# Side-chain replacements in a minibinder against a Brevundimonas M10 peptidase

Target, a Brevundimonas peptidase M10 metallopeptidase domain-containing protein (possibly one domain of it): MQLNKSVSTVCRSALLALCSCLAATPALAQTPPMDRKWATPSAHVFIHVDMPPACDAATQRAIDTWNAQGSRWTYGWTSQNYQTDRQAYVGRVTIAPQRLSPSVPGQATRYPNTGTMMNSAWVGINDQMLYWNGSYYTADGDLQCPTSGGVASNRYSFEYVALHELGHSLGFGHHNDYSCAMSYGTFAGDTRTRPCAAEAAELRRQYGAR

Starting binder, 75 residues: MSNEEYAEILKKLILKMNDEQVLKLYSIVQKLKEAEPEDFNEILKEFKEVVPPINPGNILTGLFITLITLVKAQQ

Here is the predicted structure of the unmutated complex.
């Protein structure tokens, strides 16, 4: 079957025009919303003991990434910051397995749950996307935690999910710039590992530049 | 790599595509206009079939994200 060349020519022109619109897109980009704020520019990260230890390196990379945006905001994690209970604590962000809806790889709950200030967060990682071996969770499920970073084309990046939820945990909401860490959604093979320039700038504006 | 750099790569790819590939990419753009995030995985599979094998995989991610951004900016 031979394709109609005038149709494909029109479609090619439309696609090229679409790709040429990016200069106008930065002028339309919205400031990433920070709808909650900490009183001080720091939080302690704790990892719940039920998280796969193989994910510790990816968690540290996500922390380091938020700490490297030229702002005063500081997340801290050390190998002594493991948590065994399931309580939220003031000054702390806890990352733990949690049963979530099947389409939700992670979720940050911010406390208190009203107003514009926060002092605590709980990051749930969907336990359906971790592998349960009968005794404990491993990183062999849909979420992948390679030590060197990266993600297979058919798996989800734990590092990106952690980065995104730690973005919520310091105060960001969502926005529709899909080049940014705080956009809606993720997909298999999603290799994003950093906030976009607009998010970094907002972090500096809200918590101060370093 | 910036969205601008990815958009330039997309332009170069579009110029090299045959008629069938162009129509498939155009169809993908129409699907993205109506897509919600849960649709992205299926649309990505179609996108991978239209573009040549991309190495490293972060280039493919950047191209797809840039395409989504361009499409959603029209809304």
């Amino acid at each position: 079957m031979q394709l109609n060349k005038s149709v494909s020519t029109v479609c090619r022109s439309a696609l090229l025009a679409l790709c040429s619109c990016l200069a106008a897109t930065p002028a339309l980009a919205q400031t990433p919303p920070m709808d909650r704020k900490w009183a001080t520019p720091s939080a302690h990260v704790f990892i719940h003991v039920d998280m796969p230890p193989a994910c510790d390196a990816a968690t540290q990379r996500a922390i380091d990434t938020w700490n490297a945006q030229g702002s005063r905001w500081t997340y801290g994690w050390t190998s002594q910051n493991y948590q065994t209970d399931r309580q939220a604590y003031v000054g702390r962000v806890t990352i733990a397995p949690q049963r979530l809806s099947p389409s939700v790889p992670g979720q940050a709950t911010r406390y208190p749950n009203t107003g514009t200030m926060m002092n605590s967060a709980w990051v749930g990682i969907n336990d359906q996307m971790l592998y349960w071996n009968g005794s404990y969770y491993t990183a062999d499920g849909d979420l992948q935690c390679p030590t060197s970073g990266g993600v297979a084309s058919n798996r989800y990046s734990f590092e990106y999910v952690a980065l995104h939820e730690l973005g919520h945990s310091l105060g960001f909401g969502h926005h529709n710039d899909y080049s940014c860490a705080m956009s809606y959604g993720t997909f298999a093979g999603d290799t994003r590992t950093r906030p976009c320039a607009a998010e970094a700038a907002e972090l500096r504006r809200q918590y101060g530049a370093r | 790599m910036s969205n601008e750099e990815y958009a330039e790569i997309l332009k170069k790819l579009i110029l090299k595509m045959n008629d069938e590939q162009v129509l498939k990419l155009y169809s993908i753009v129409q699907k993205l206009k109506e897509a919600e995030p849960e649709d992205f995985n299926e649309i990505l599979k179609e996108f991978k079939e239209v573009v040549p094998p991309i190495n490293p995989g972060n280039i493919l991610t950047g191209l797809f994200i840039t395409l989504i951004t361009l499409v959603k900016a029209q809304q």

The site has two parts. A largely hydrophobic helical stretch of the target, including C11, L15, L16, L18, C19 and L22, meets binder helices 1, 2 and 4. A target loop surface, running from N176 to R192 and presenting the aromatic rings of Y178 and F187, meets binder helices 3 and 4.

All structures and binding effects described here, however plausible, are computed rather than measured. Each variant is built on and compared with the template, the best design up to that point.

## T69N

T69N is computed to be favorable. In binder helix 4, T69 only grazes target D177, Y178 and S179. Asparagine lies against target Y178 and forms hydrogen bonds to its backbone and to target D177. The amide reaches farther than the threonine hydroxyl and has separate donor and acceptor groups, which probably suits this polar loop edge. The variant becomes the template.

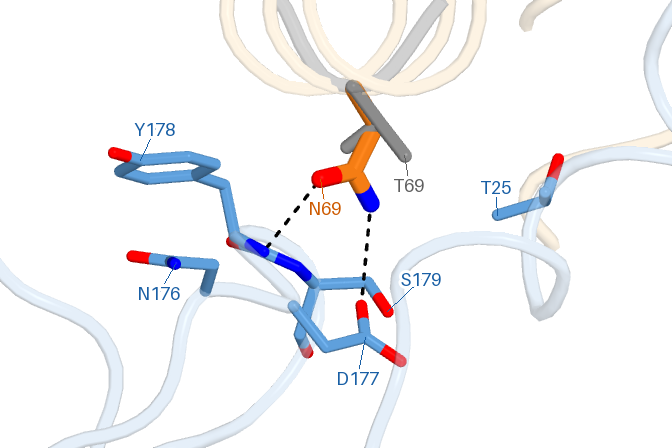
T69N beside target D177, Y178 and S179, with the old side chain gray, the new one orange and target residues blue. Dashes in these pictures mark polar contacts in a single prediction; the text counts only contacts that most of the models share.

## M17E

M17E brings a large predicted loss and is discarded. M17, in the loop between binder helices 1 and 2, hydrogen-bonds through its backbone to target R12; the variant cannot be placed reliably on the target. Glutamate could make the same backbone bond, so the contacts do not explain the result. A charge here may disturb the binder's own fold.

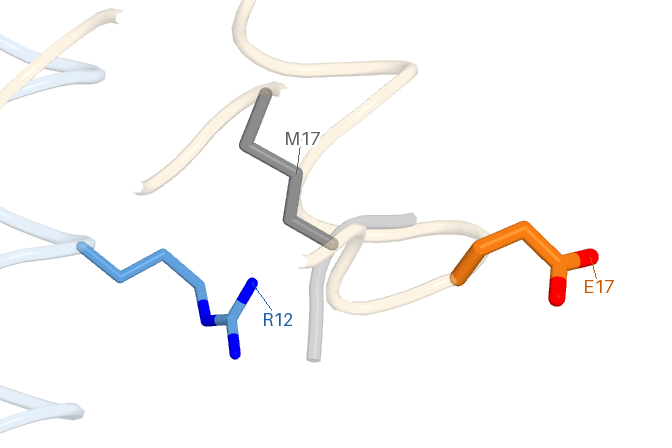
M17E near target R12, with the variant superposed on the template.

## N3F+N69I

Predicted affinity decreases with N3F+N69I, and the template stands. In binder helix 1, N3 rests against target L22, whereas F3 only brushes target A24. Binder I69 still contacts target Y178 but cannot make the amide's hydrogen bonds. Binder N41 also loses its bond to the target A188 backbone, and binder N58 leaves target T191. Either replacement could be responsible.

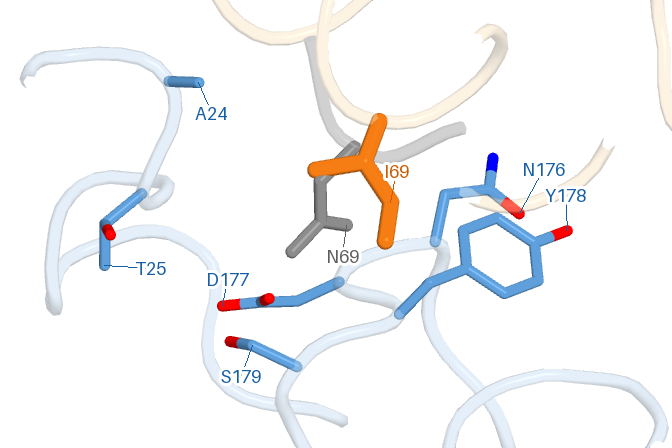
N69I with target N176, D177, Y178 and S179.

## N69R+A73I

N69R+A73I is expected to hurt and is not kept. Binder R69 forms a salt bridge with target D177 and a hydrogen bond to target S179, but gives up asparagine's contacts with target Y178. One turn along, isoleucine at 73 remains as marginal to the interface as alanine. Charge pairing may be a poor substitute for a close fit to the loop backbone.

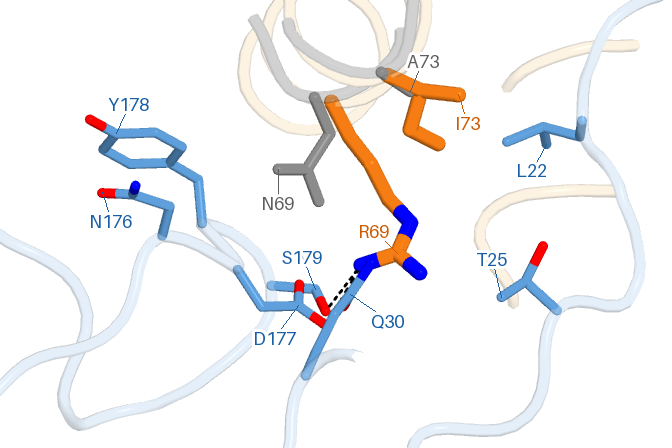
N69R and A73I among target L22, T25, D177, Y178 and S179.

## L25K+F64L

The modelled interface deteriorates sharply with L25K+F64L, so neither replacement is retained. In the template, L25 of helix 2 contacts target L15, and F64 of helix 4 contacts target F187. No dependable binding arrangement emerges for the variant. Lysine brings charge to a nonpolar contact while leucine removes an aromatic partner, plausibly weakening both halves of the site.

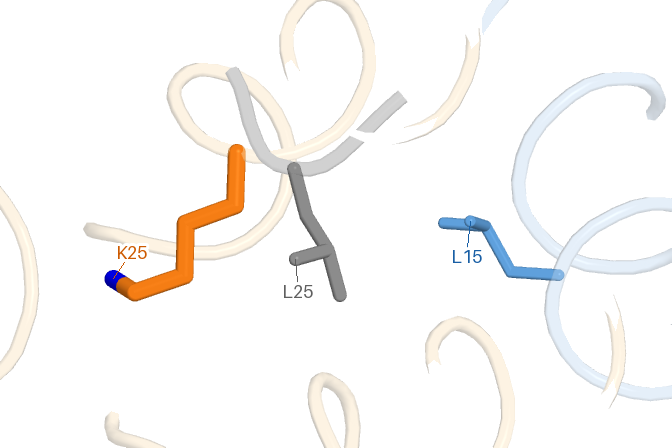
L25K near target L15, with the variant superposed on the template.

## L10I+N69F

L10I+N69F is computed to be unfavorable, leaving the template unchanged. In binder helix 1, isoleucine preserves leucine's contact with target C19. Binder F69 lies against target L22 and N176 instead of bonding to target D177 and Y178, and binder F40 also loses contact with Y178. The missing hydrogen bonds are a likely cause, though the replacements are not tested separately.

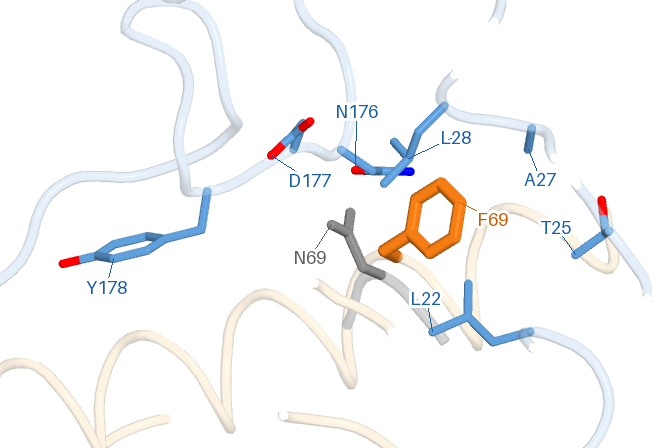
N69F with target L22, N176, D177 and Y178.

## V29L+T61Y

V29L+T61Y gives a predicted loss and is set aside. Position 29 in binder helix 2 touches target L15 and L18 with either side chain. In binder helix 4, T61 meets target G189, and tyrosine extends that contact to target F187 and T191. The contacts alone do not explain the loss; the extra bulk may fit poorly at either position.

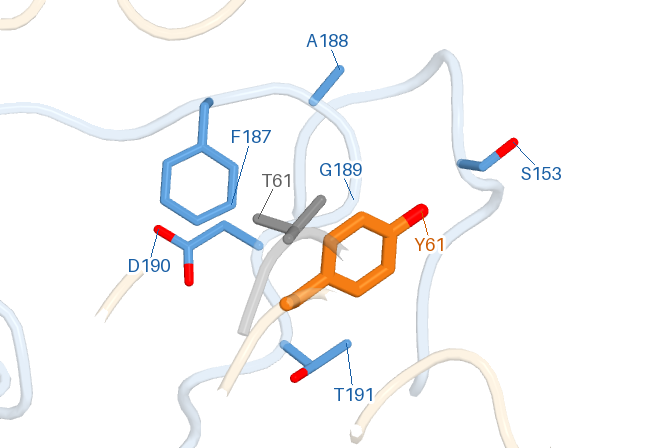
T61Y beside target F187, G189, D190 and T191.

## D19H

D19H leaves predicted affinity about the same and is not adopted. At the start of binder helix 2, histidine keeps aspartate's contact and hydrogen bond with target S8 but loses the salt bridge to target R12. Binder N69 gains a contact with target L28. The salt bridge appears dispensable, perhaps because water competes for both charges.

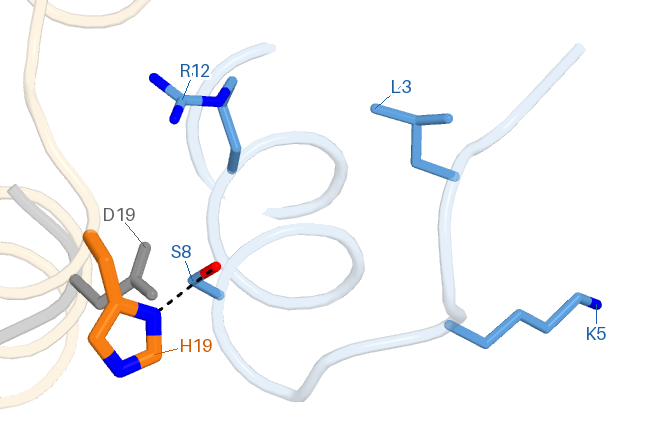
D19H with target K5, S8 and R12.

## N41I+I65L

The modelled interface deteriorates with N41I+I65L, and the pair is dropped. N41, in binder helix 3, hydrogen-bonds to target Y156 and the backbone of target T186 and A188; isoleucine offers only a nonpolar contact with A188. In binder helix 4, leucine at 65 keeps target F187 but trades target Y178 and S179 for R192. Both changes plausibly loosen the hold on the loops.

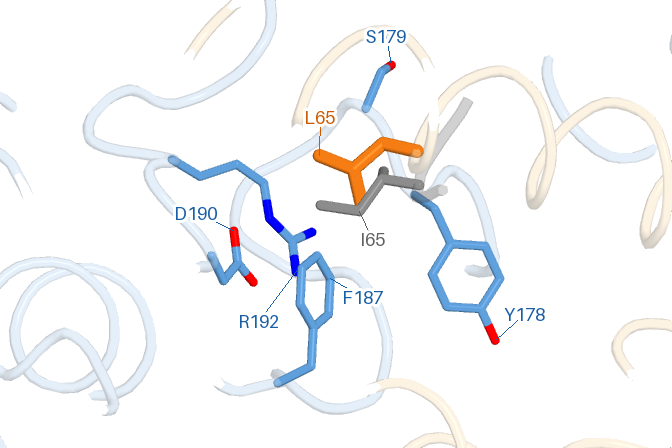
I65L among target Y178, S179, F187 and R192.

## I59D+A73W

I59D+A73W produces a large predicted gain. Binder loop position 59 has no persistent target contact before or after. Near the end of helix 4, A73 scarcely reaches target T25 and L28, whereas tryptophan lies against target D177 and hydrogen-bonds to the target N176 backbone. Binder N58 loses its contact with target T191. The indole's broad face and NH donor offer a plausible explanation, but a contribution from D59 cannot be excluded. Both replacements join N69 in the template.

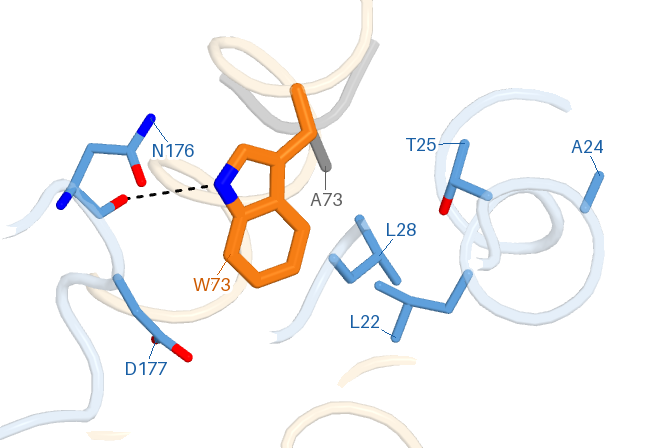
A73W with target L22, T25, L28, N176 and D177.

## I68E+V71A

I68E+V71A is computed to be strongly unfavorable and is not carried forward. In binder helix 4, I68 rests on target Y178, while V71 lightly touches target L18. The variant has no trustworthy placement on the target. Glutamate may be costly to bury against the aromatic ring, and the smaller alanine may leave the binder less well packed.

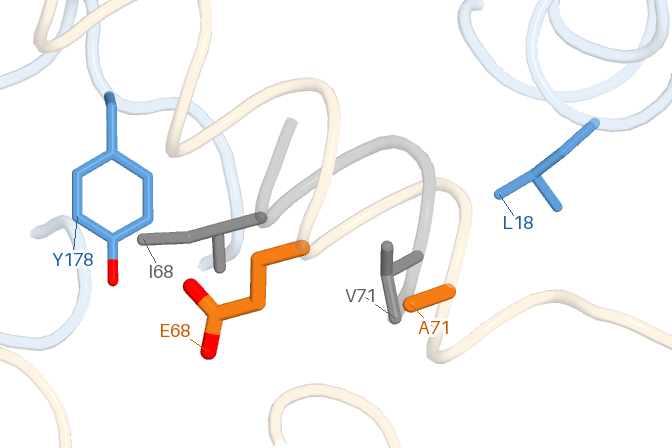
I68E and V71A near target L18 and Y178, with the variant superposed on the template.

## L70D+W73Y

Predicted affinity decreases steeply with L70D+W73Y, and the template is retained. L70, in binder helix 4, sits against target L18, C19 and L22, while binder W73 engages target N176 and D177. The variant's binding geometry is too uncertain to assign contacts. A carboxylate facing that hydrophobic patch is a likely liability, although losing the indole may also matter.

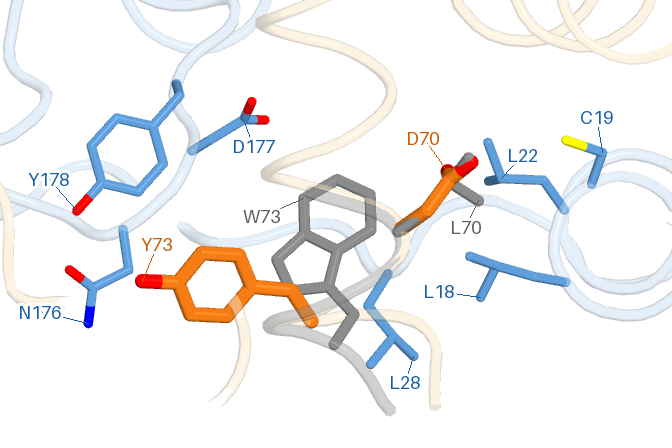
L70D and W73Y near target L18, C19, L22, N176 and D177, with the variant superposed on the template.

## P37L+T61R

P37L+T61R is expected to hurt considerably and is rejected. In binder helix 3, P37 contacts target Y184, whereas leucine only skims target Y178. In this template, binder T61 touches target F187 and hydrogen-bonds to the backbone of target G189 and T191 and to the T191 side chain. Arginine makes no lasting contact, and binder I65 loses target R192. Arginine may be too long for the space threonine occupies.

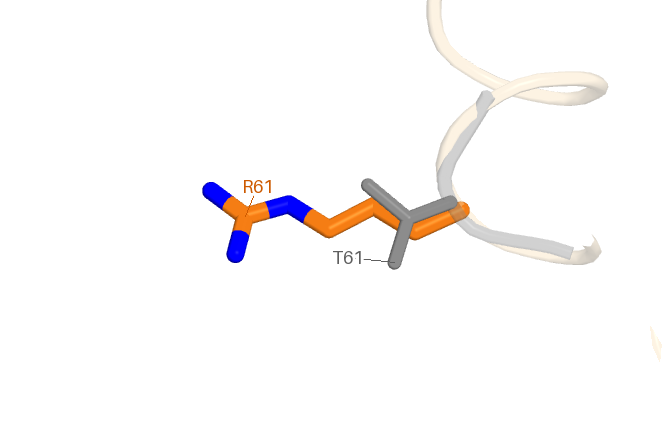
T61R, with the template binder superposed on the variant's pose.

## L44I+Q74S

The modelled interface improves with L44I+Q74S, and both enter the template. Position 44 in binder helix 3 contacts target F187 as either leucine or isoleucine. At the end of helix 4, serine largely gives up glutamine's contact with target L18. Binder T61 gains a contact with target D190. A subtle reseating against the loop is possible, but the contacts give no clear explanation.

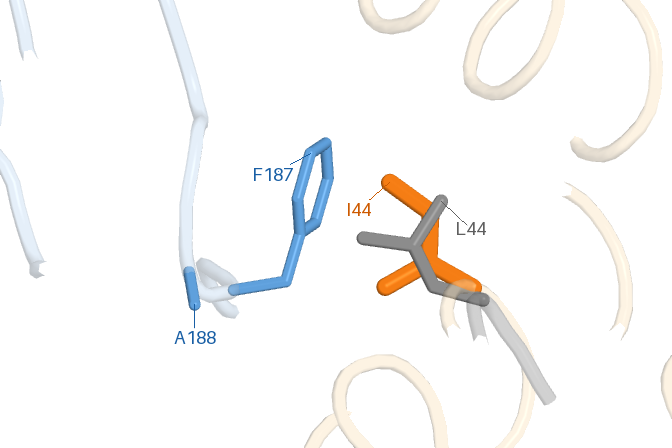
L44I beside target F187 and A188.

## F40V+T61A

A large predicted loss follows F40V+T61A, so the template stays. In binder helix 3, F40 contacts target Y178, while valine meets target F187 instead. Binder A61 still touches target F187 and T191 but lacks threonine's hydrogen bonds and its contact with target D190. Removing both an aromatic contact and a polar anchor probably accounts for the loss, in unknown proportions.

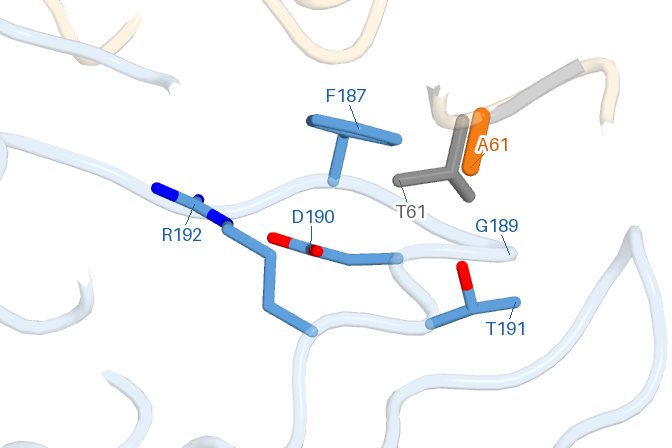
T61A with target F187, G189, D190 and T191.

## F40Y+D59P

F40Y+D59P is computed to be highly unfavorable and is not kept. Binder Y40 retains the contact with target Y178 and adds a hydrogen bond, while proline at 59 loses a faint contact with target T191. Binder W73 gains target L28, and binder T61 loses target D190. These modest shifts hardly explain the outcome. Proline may distort the loop leading into helix 4, or the new hydroxyl may be costly to bury.

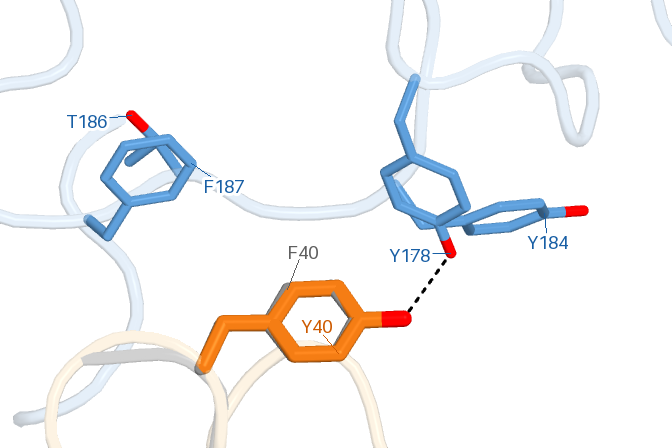
F40Y among target Y178, Y184, T186 and F187.

## Final design and what the target favors

The best design carries L44I+I59D+T69N+A73W+Q74S, a large predicted gain over the start.

Final sequence: MSNEEYAEILKKLILKMNDEQVLKLYSIVQKLKEAEPEDFNEIIKEFKEVVPPINPGNDLTGLFITLINLVKWSQ

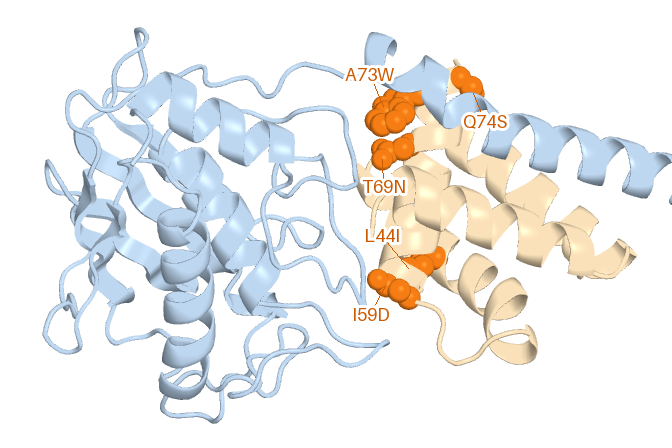
The final complex, with the target pale blue, the binder pale orange and side chains that differ from the start as orange spheres.

Along the target helix, the predictions favor a nonpolar binder face, with L25 at target L15 and L70 at target L18, C19 and L22. Binder I14, V22, L23 and Y26 extend that face but are untested. Around target Y178 and F187, they favor phenylalanine at binder positions 40 and 64 and isoleucine at 44, 65 and 68.

At the target loops, the predictions favor side chains that hydrogen-bond to exposed backbone: binder N41, T61 and N69, which are compact and polar, and W73, which in the final model spans from target L22 and T25 to N176 and D177. Of these preferences, only N69 is isolated by a single replacement; the others are inferred from pairs.

The predictions argue against charge at binder positions 17, 25, 68 and 70, against exchanging the compact polar residues for bulky or nonpolar ones, and possibly against proline at 59. An added salt bridge or hydrogen bond does not by itself ensure higher predicted affinity.